The target was a flavodoxin-like domain-containing protein from the PVC group of bacteria: MKTLVVFYSRTGHTRSVAQRLASRLNADLEELKERADRTGVFGFLKGGRDAIQKRPAVLYPVRKNPADYDMVIIGSPIWAFTICPAVRTYLSNHASSIKRMASFCTHGGGGPSKSYTEAEKLLGKPLAATLALRDKAVKRGECDAAITAFVGTITATPA

The starting design was a 90-residue minibinder: MAKITREKAAEVLKKLEEAESEDHAFNILMEFFLELGMGVGEFFKKVKEKAPPEIAEEISEIEEKLKKKENPPETLKELFKALIKFDKLQ

Modelled complex:
Amino acid sequence: MKTLVVFYSRTGHTRSVAQRLASRLNADLEELKERADRTGVFGFLKGGRDAIQKRPAVLYPVRKNPADYDMVIIGSPIWAFTICPAVRTYLSNHASSIKRMASFCTHGGGGPSKSYTEAEKLLGKPLAATLALRDKAVKRGECDAAITAFVGTITATPA
Amino acid sequence: MAKITREKAAEVLKKLEEAESEDHAFNILMEFFLELGMGVGEFFKKVKEKAPPEIAEEISEIEEKLKKKENPPETLKELFKALIKFDKLQ
């Protein structure tokens, strides 16, 4: 199974999970880069408003073609109860090229909120698997069991 | 549109003191603004207009620290401590 992990990360939590998943799945990585400055309180607040309003991000060109993969795993921090603008924009642009998708999110304690529902809406079909991780758990390295279960769901162990 | 009360400001301050990451602190603030029903720019404008001059100056300095990205989680705690002092909340 050829897998691509596509993600956006502001503070490194989502990137850390993406790197762990890529190692476990021998997957390629695509980190989304956008023009907007999401740093600081004001950058984050603008990012949250953009997420709520479903405003597109201006992305730098991606390097991986999702059509080349059997599975695409989307990773997003949760901003204002949903996926961040960069991930929304990627899905809007590439959903028709994605054969199967799974999703993970990182959050500060509020859970996945609308992120899976929004991702499925943009994709046009159900997610193969979902994973939600607290930023605290990621920072402390306390996410191995959850990552293992998610990987197991994605790879479906033969009997 | 909800009003800022001393009790609400103290509740937010307590949450910020318990925040586990910068993103956690920023989402606490986002939730505060969503409940308040106004944007951050409008918030600072209104609070500075209504606060006594010494508190308004303190809030202006805090706003500048946030713009300069100086210790954002700690600066947010300073903001809510200042809001608790706000005469209107007493």
């Amino acid at each position: 199974m050829k897998t691509l992990v596509v993600f956006y990360s502001r503070t490194g939590h989502t990137r850390s999970v993406a790197q762990r998943l890529a190692s476990r799945l021998n997957a390629d990585l695509e980190e989304l880069k956008e023009r907007a400055d999401r740093t600081g309180v004001f950058g984050f607040l603008k990012g949250g408003r953009d997420a709520i309003q479903k405003r597109p991000a201006v992305l730098y060109p991606v390097r991986k073609n999702p059509a080349d993969y059997d599975m695409v795993i989307i990773g997003s921090p949760i901003w204002a109860f949903t996926i961040c603008p960069a991930v929304r924009t990627y899905l809007s642009n590439h959903a028709s090229s994605i054969k199967r998708m799974a999703s993970f999110c990182t959050h500060g304690g509020g859970g996945p909120s609308k992120s899976y529902t929004e991702a499925e809406k943009l994709l046009g079909k159900p997610l193969a698997a979902t994973l939600a991780l607290r930023d605290k758990a990621v920072k402390r390295g306390e996410c191995d069991a959850a990552i293992t279960a998610f990987v197991g769901t994605i790879t479906a162990t033969p009997a | 549109m909800a009003k800022i009360t001393r009790e609400k400001a103290a509740e937010v301050l307590k949450k910020l003191e318990e925040a586990e990451s910068e993103d956690h602190a920023f989402n606490i603030l986002m939730e505060f603004f969503l409940e308040l029903g106004m944007g951050v720019g409008e918030f600072f404008k209104k609070v500075k207009e209504k606060a006594p001059p010494e508190i308004a100056e303190e809030i202006s300095e805090i706003e500048e620290k946030l713009k300069k990205k100086e210790n954002p989680p700690e600066t947010l705690k300073e903001l809510f401590k200042a809001l608790i002092k706000f005469d209107k909340l007493q």

The site had a greasy helical face, made of target V41, F42, F44, L45 and I52, beside loops carrying I78 to F81 and G108. Charged residues, including R10, D37, R134, D135 and K136, lined its edges. The binder laid its second helix across this surface, supported by the preceding loop and by later helices.

Every structure and binding outcome here was computed, not measured. Each mutant was built on the current lead, initially the starting design, and its swaps were kept only if it did better.

We begin with F26M, M30Y, F33W and L34N, which were predicted to weaken binding greatly. All four positions lay on helix 2 and had touched the target, from V41 and F44 along to I52. No reliable bound structure emerged, so we can only suspect that so much change in shape and polarity spoiled the fit.

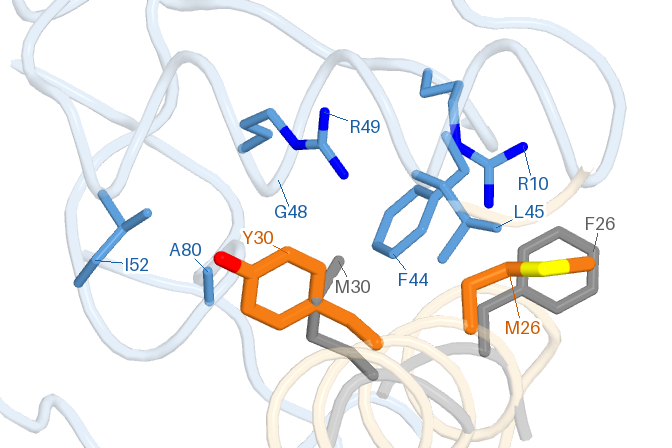
M30Y and F26M near target R10, F44, L45 and A80, with old side chains gray, new ones orange and target residues blue. Dashes in these pictures mark polar contacts in a single prediction; the text goes by what most predictions agree on, which may be fewer bonds.

Against the current lead, the E18D, M30F, V40A mutant won on predicted affinity and took its place. F30 kept methionine's contacts with target L45, G48 and A80 and also reached R49, perhaps because a broad ring covered that surface better. On helix 3, the smaller A40 held target F42 but let go of L45. Binder position 18 made no lasting contact either way.

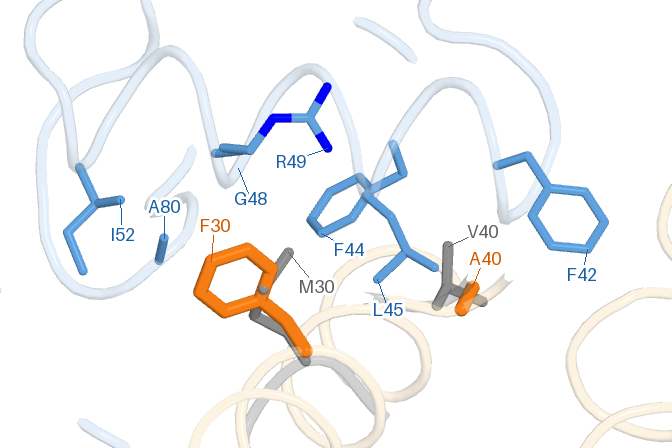
M30F and V40A with target F42, L45, G48, R49 and A80.

In terms of predicted binding, F26L with L66M was an improvement, and both swaps were carried forward. L26 still met target V41 and F44 but gave up R10 and G40. On helix 4, M66 touched target V41 and F42, as leucine had. Binder F30 now reached target I52, so the smaller residue at 26 may have let the helix settle differently.

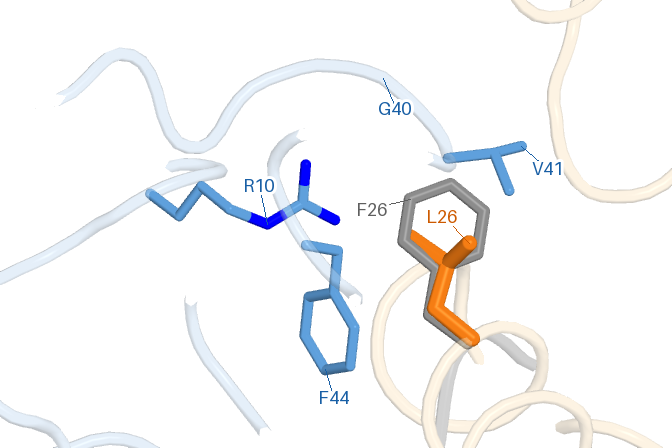
F26L with target R10, G40, V41 and F44.

M1G with E20D improved predicted binding, giving a new lead. Binder position 1 had no steady contact. In the loop before helix 2, E20 had formed a salt bridge with target R134 and leaned on K136. D20 kept those, added a salt bridge and a hydrogen bond to K136 and its backbone respectively, and touched G108. The shorter acid probably placed its charge better.

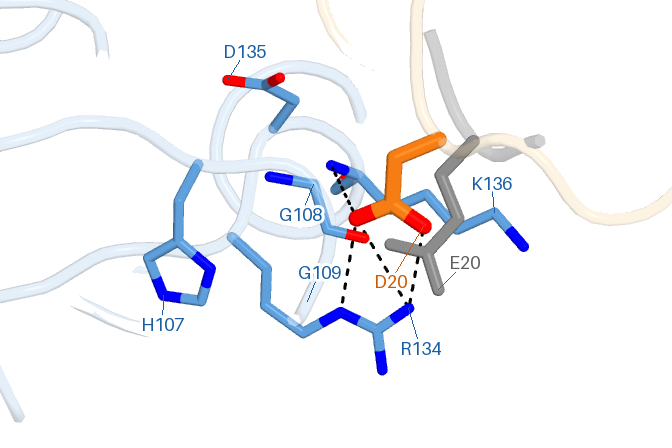
E20D with target G108, R134 and K136.

The L26A, E31H, F33V, P72Y mutant lost heavily on predicted affinity. Shrinking binder residues 26 and 33 cost their respective contacts with target V41 and L45. H31 stayed against target F81, and Y72, on helix 5, pressed more fully on G40 and V41 than proline had. That apparently could not offset the thinner hydrophobic face.

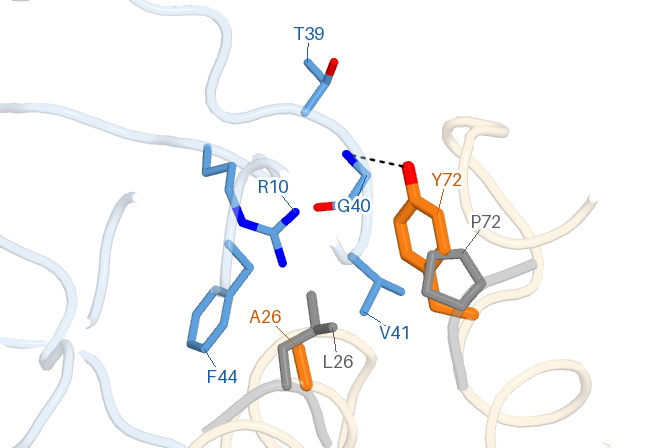
L26A and P72Y with target G40, V41 and F44.

For computed binding, D20T with F30L was a big step backward. T20 could hydrogen-bond to the target's G108 backbone, but without a charge it lost the salt bridges to R134 and K136. L30 fell short of target R49 and I52. Either loss could have mattered.

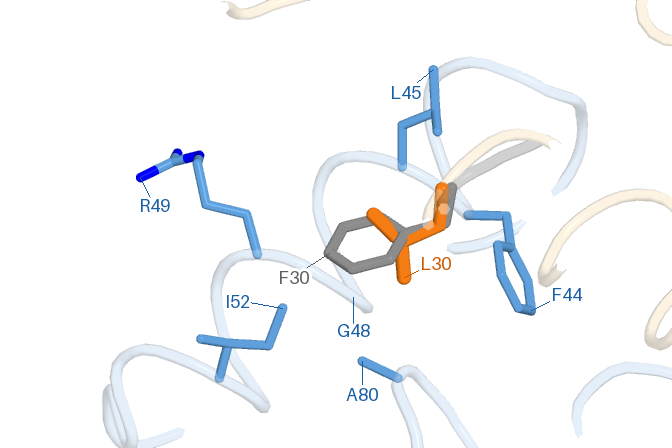
F30L with target L45, G48, R49, I52 and A80.

D20E with L29A weakened predicted binding. E20 kept the salt bridge to target R134 but not the one to K136, while A29, on helix 2, only grazed the target L45 that leucine had covered. Keeping the same charge at 20 did not preserve the same network.

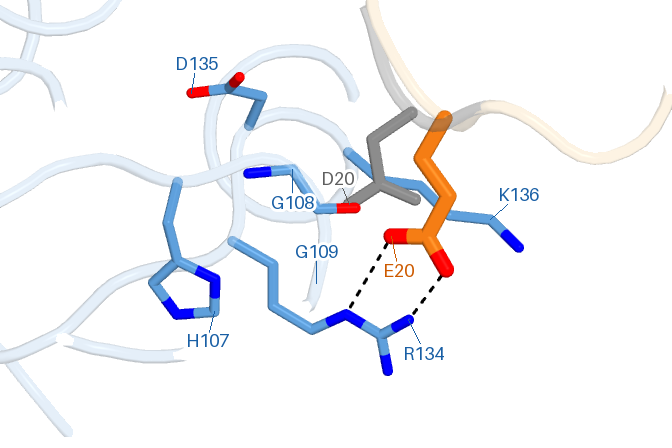
D20E with target G108, R134 and K136.

Against the current lead, the L29Q, M66L mutant lost badly on modelled affinity. Q29 still touched target L45, but with a polar amide, and L66 held V41 while losing F42. An earlier lead had carried L66, so my suspicion falls more on the glutamine, though the two were not separated.

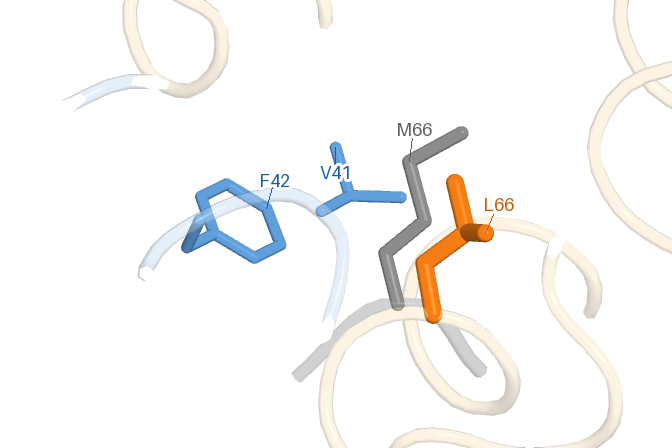
M66L with target V41 and F42.

In predicted binding, D20E, F33W and F44D together were a large setback. E20 again lost the salt bridge to target K136, and W33 no longer held L45. On helix 3, the binder's D44 gained a salt bridge with target K46, but put a charge against F42 where a ring had been. The new ion pair was seemingly poor compensation.

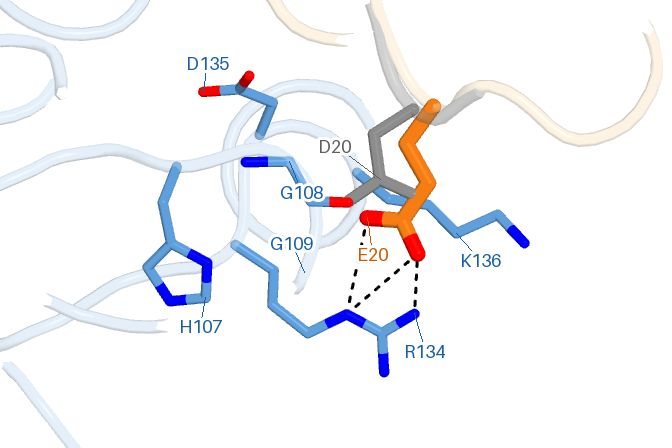
D20E with target R134, D135 and K136.

A19G with D20S sharply weakened predicted binding. Binder residue 19 had no steady contact before or after, and S20 lost everything aspartate had held, including target R134, K136 and K139. Serine lacked the charge, and glycine may also have loosened the loop.

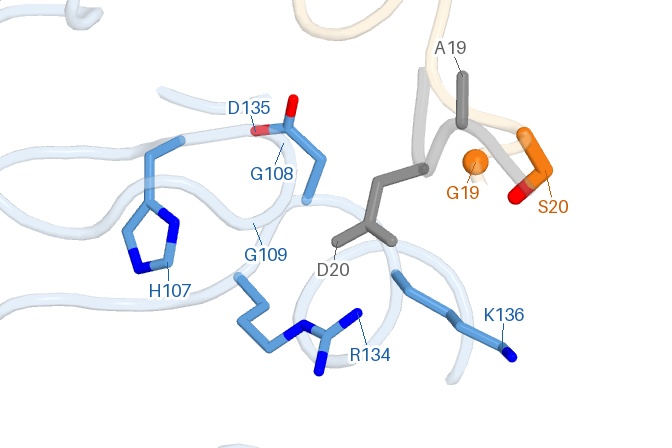
D20S and A19G near target G108, R134 and K136.

The E22D, K67D mutant fell far behind the current lead on predicted affinity. At the start of helix 2, E22 had formed a salt bridge with target R10, which the shorter D22 hardly reached. D67, on helix 4, still touched target F42, but binder K69 lost its salt bridge to target D37, possibly disturbed by the new acid nearby.

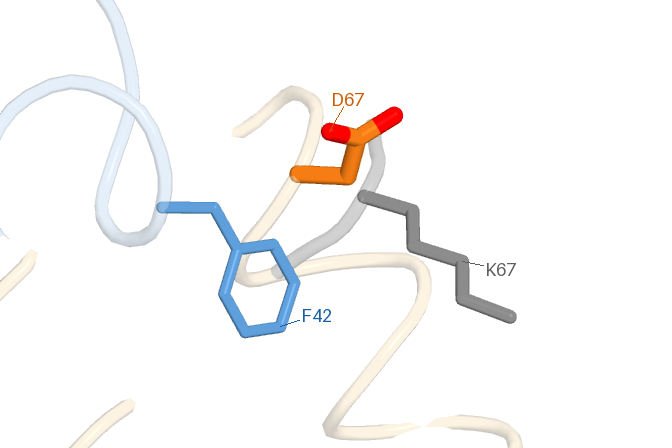
K67D with target F42.

In terms of computed binding, A19Q, N27W and K69N were a long step backward. Midway along helix 2, N27 had hydrogen-bonded to the target backbone at I78 and A80, whereas W27 merely rested on A80 and F81. In the binder's later loop, N69 gained a hydrogen bond to the target V41 backbone but lost lysine's bonds to D37 and T39. Q19 made no steady contact. Well-placed polar groups seem to have been worth more than bulk.

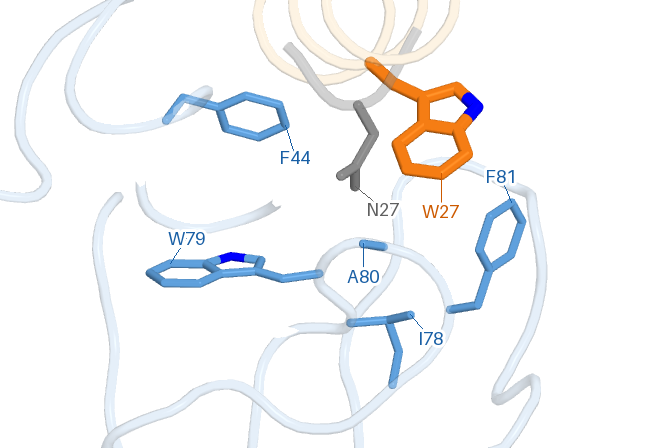
N27W with target F44, I78, A80 and F81.

F30Y with L34P was predicted to weaken binding severely. Y30 lost target R49 and I52, and P34 lost leucine's light touch on I52 and F81. The added hydroxyl may have fitted poorly, but proline could equally have distorted helix 2.

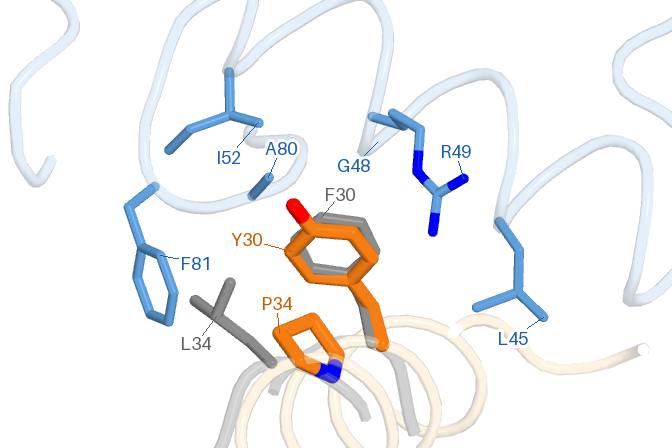
F30Y and L34P with target L45, R49, I52 and F81.

The L16I, E31M, K65R, F86M mutant won on predicted affinity and became the current lead. Of these positions, only 31 touched the target, where methionine replaced an acid against F81, plausibly a better partner for an aromatic ring. Binder P72 also moved onto target G40, while F30 lost I52. The other swaps could have contributed through the binder's own fold.

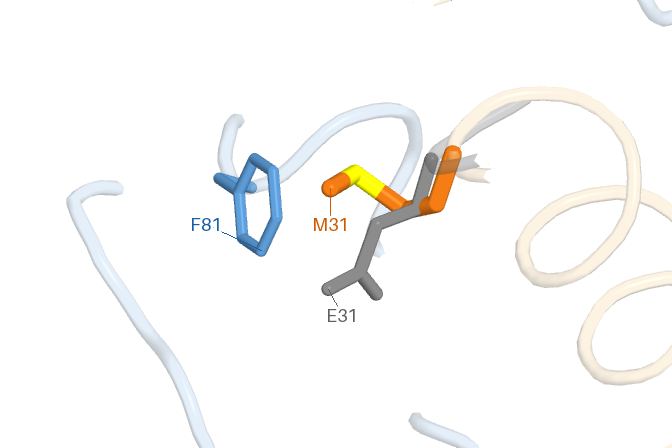
E31M with target F81.

For predicted binding, A19L, D20E, L26Q and F44L were a major step down. The model found no dependable way to dock this mutant, leaving no new contacts to inspect. The swaps had altered the loop facing target K136, made the partner of V41 polar and removed a ring from beside F42.

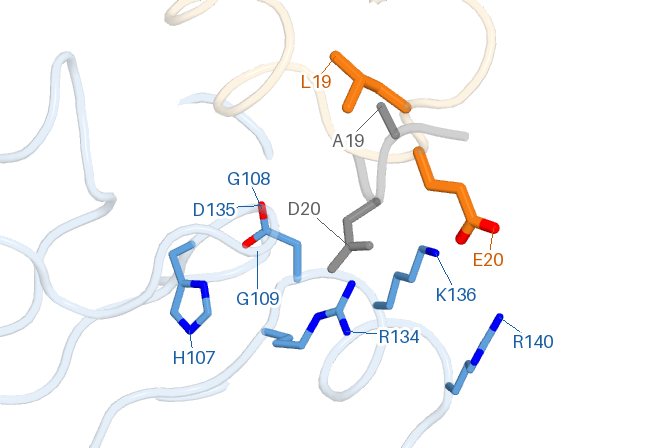
D20E and A19L near target R134, D135 and K136.

L26I, F33Y and M66Q greatly weakened modelled binding. All three kept their target partners, and I26 even added L45, so their own contacts did not explain the result. Elsewhere, binder D23 and N27 lost their hydrogen bonds to target W79 and the I78 and A80 backbone, suggesting that helix 2 had shifted.

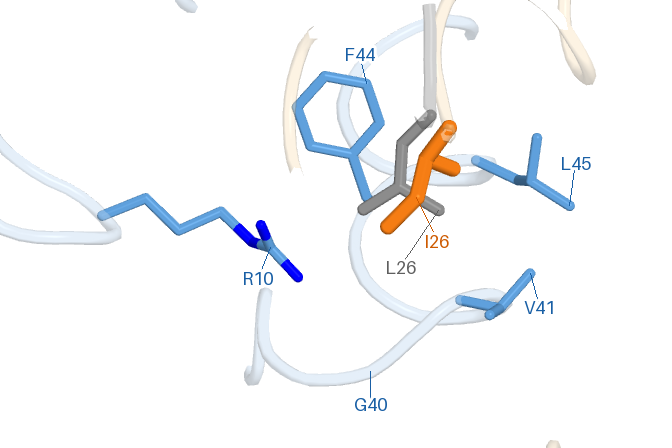
L26I with target V41, F44 and L45.

The best design overall carried M1G, L16I, E18D, E20D, F26L, M30F, E31M, V40A, K65R, L66M and F86M. Its interface was confidently modelled, and it was predicted to bind far better than the start.

Its sequence was: GAKITREKAAEVLKKIEDADSEDHALNILFMFFLELGMGAGEFFKKVKEKAPPEIAEEISEIEERMKKKENPPETLKELFKALIKMDKLQ

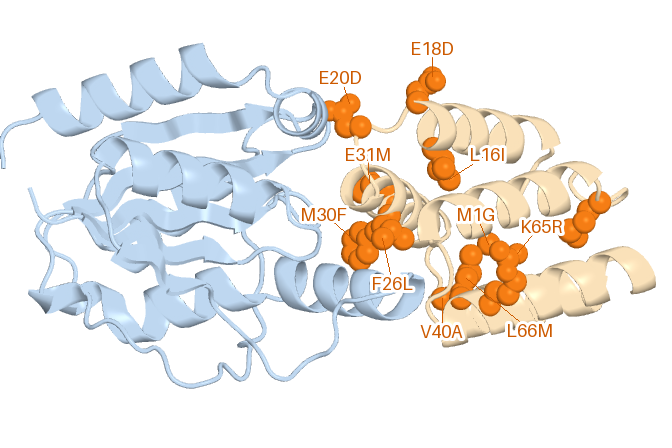
The final complex, with the target pale blue, the binder pale orange and side chains that differ from the start as orange spheres.

So what did this target want? With the caution that swaps always came in groups, the predictions favored a hydrophobic center. Binder L26 and M66 met target V41, while binder L29, F30 and F33 surrounded L45, with F30 extending to R49 and A80. Binder F44 and M66 lay against target F42, and binder M31 against F81.

Around that center, the predictions favored polar side chains of the right length: aspartate at 20 for target R134 and K136, glutamate at 22 and aspartate at 23 for R10, asparagine at 27 for the I78 and A80 backbone, and lysine at 69 for D37. They argued against lengthening or neutralizing D20, shrinking L26 to alanine, trimming 29, 30 or 33, adding polar groups to the hydrophobic face, and putting tryptophan at 27 or 33 or proline in helix 2.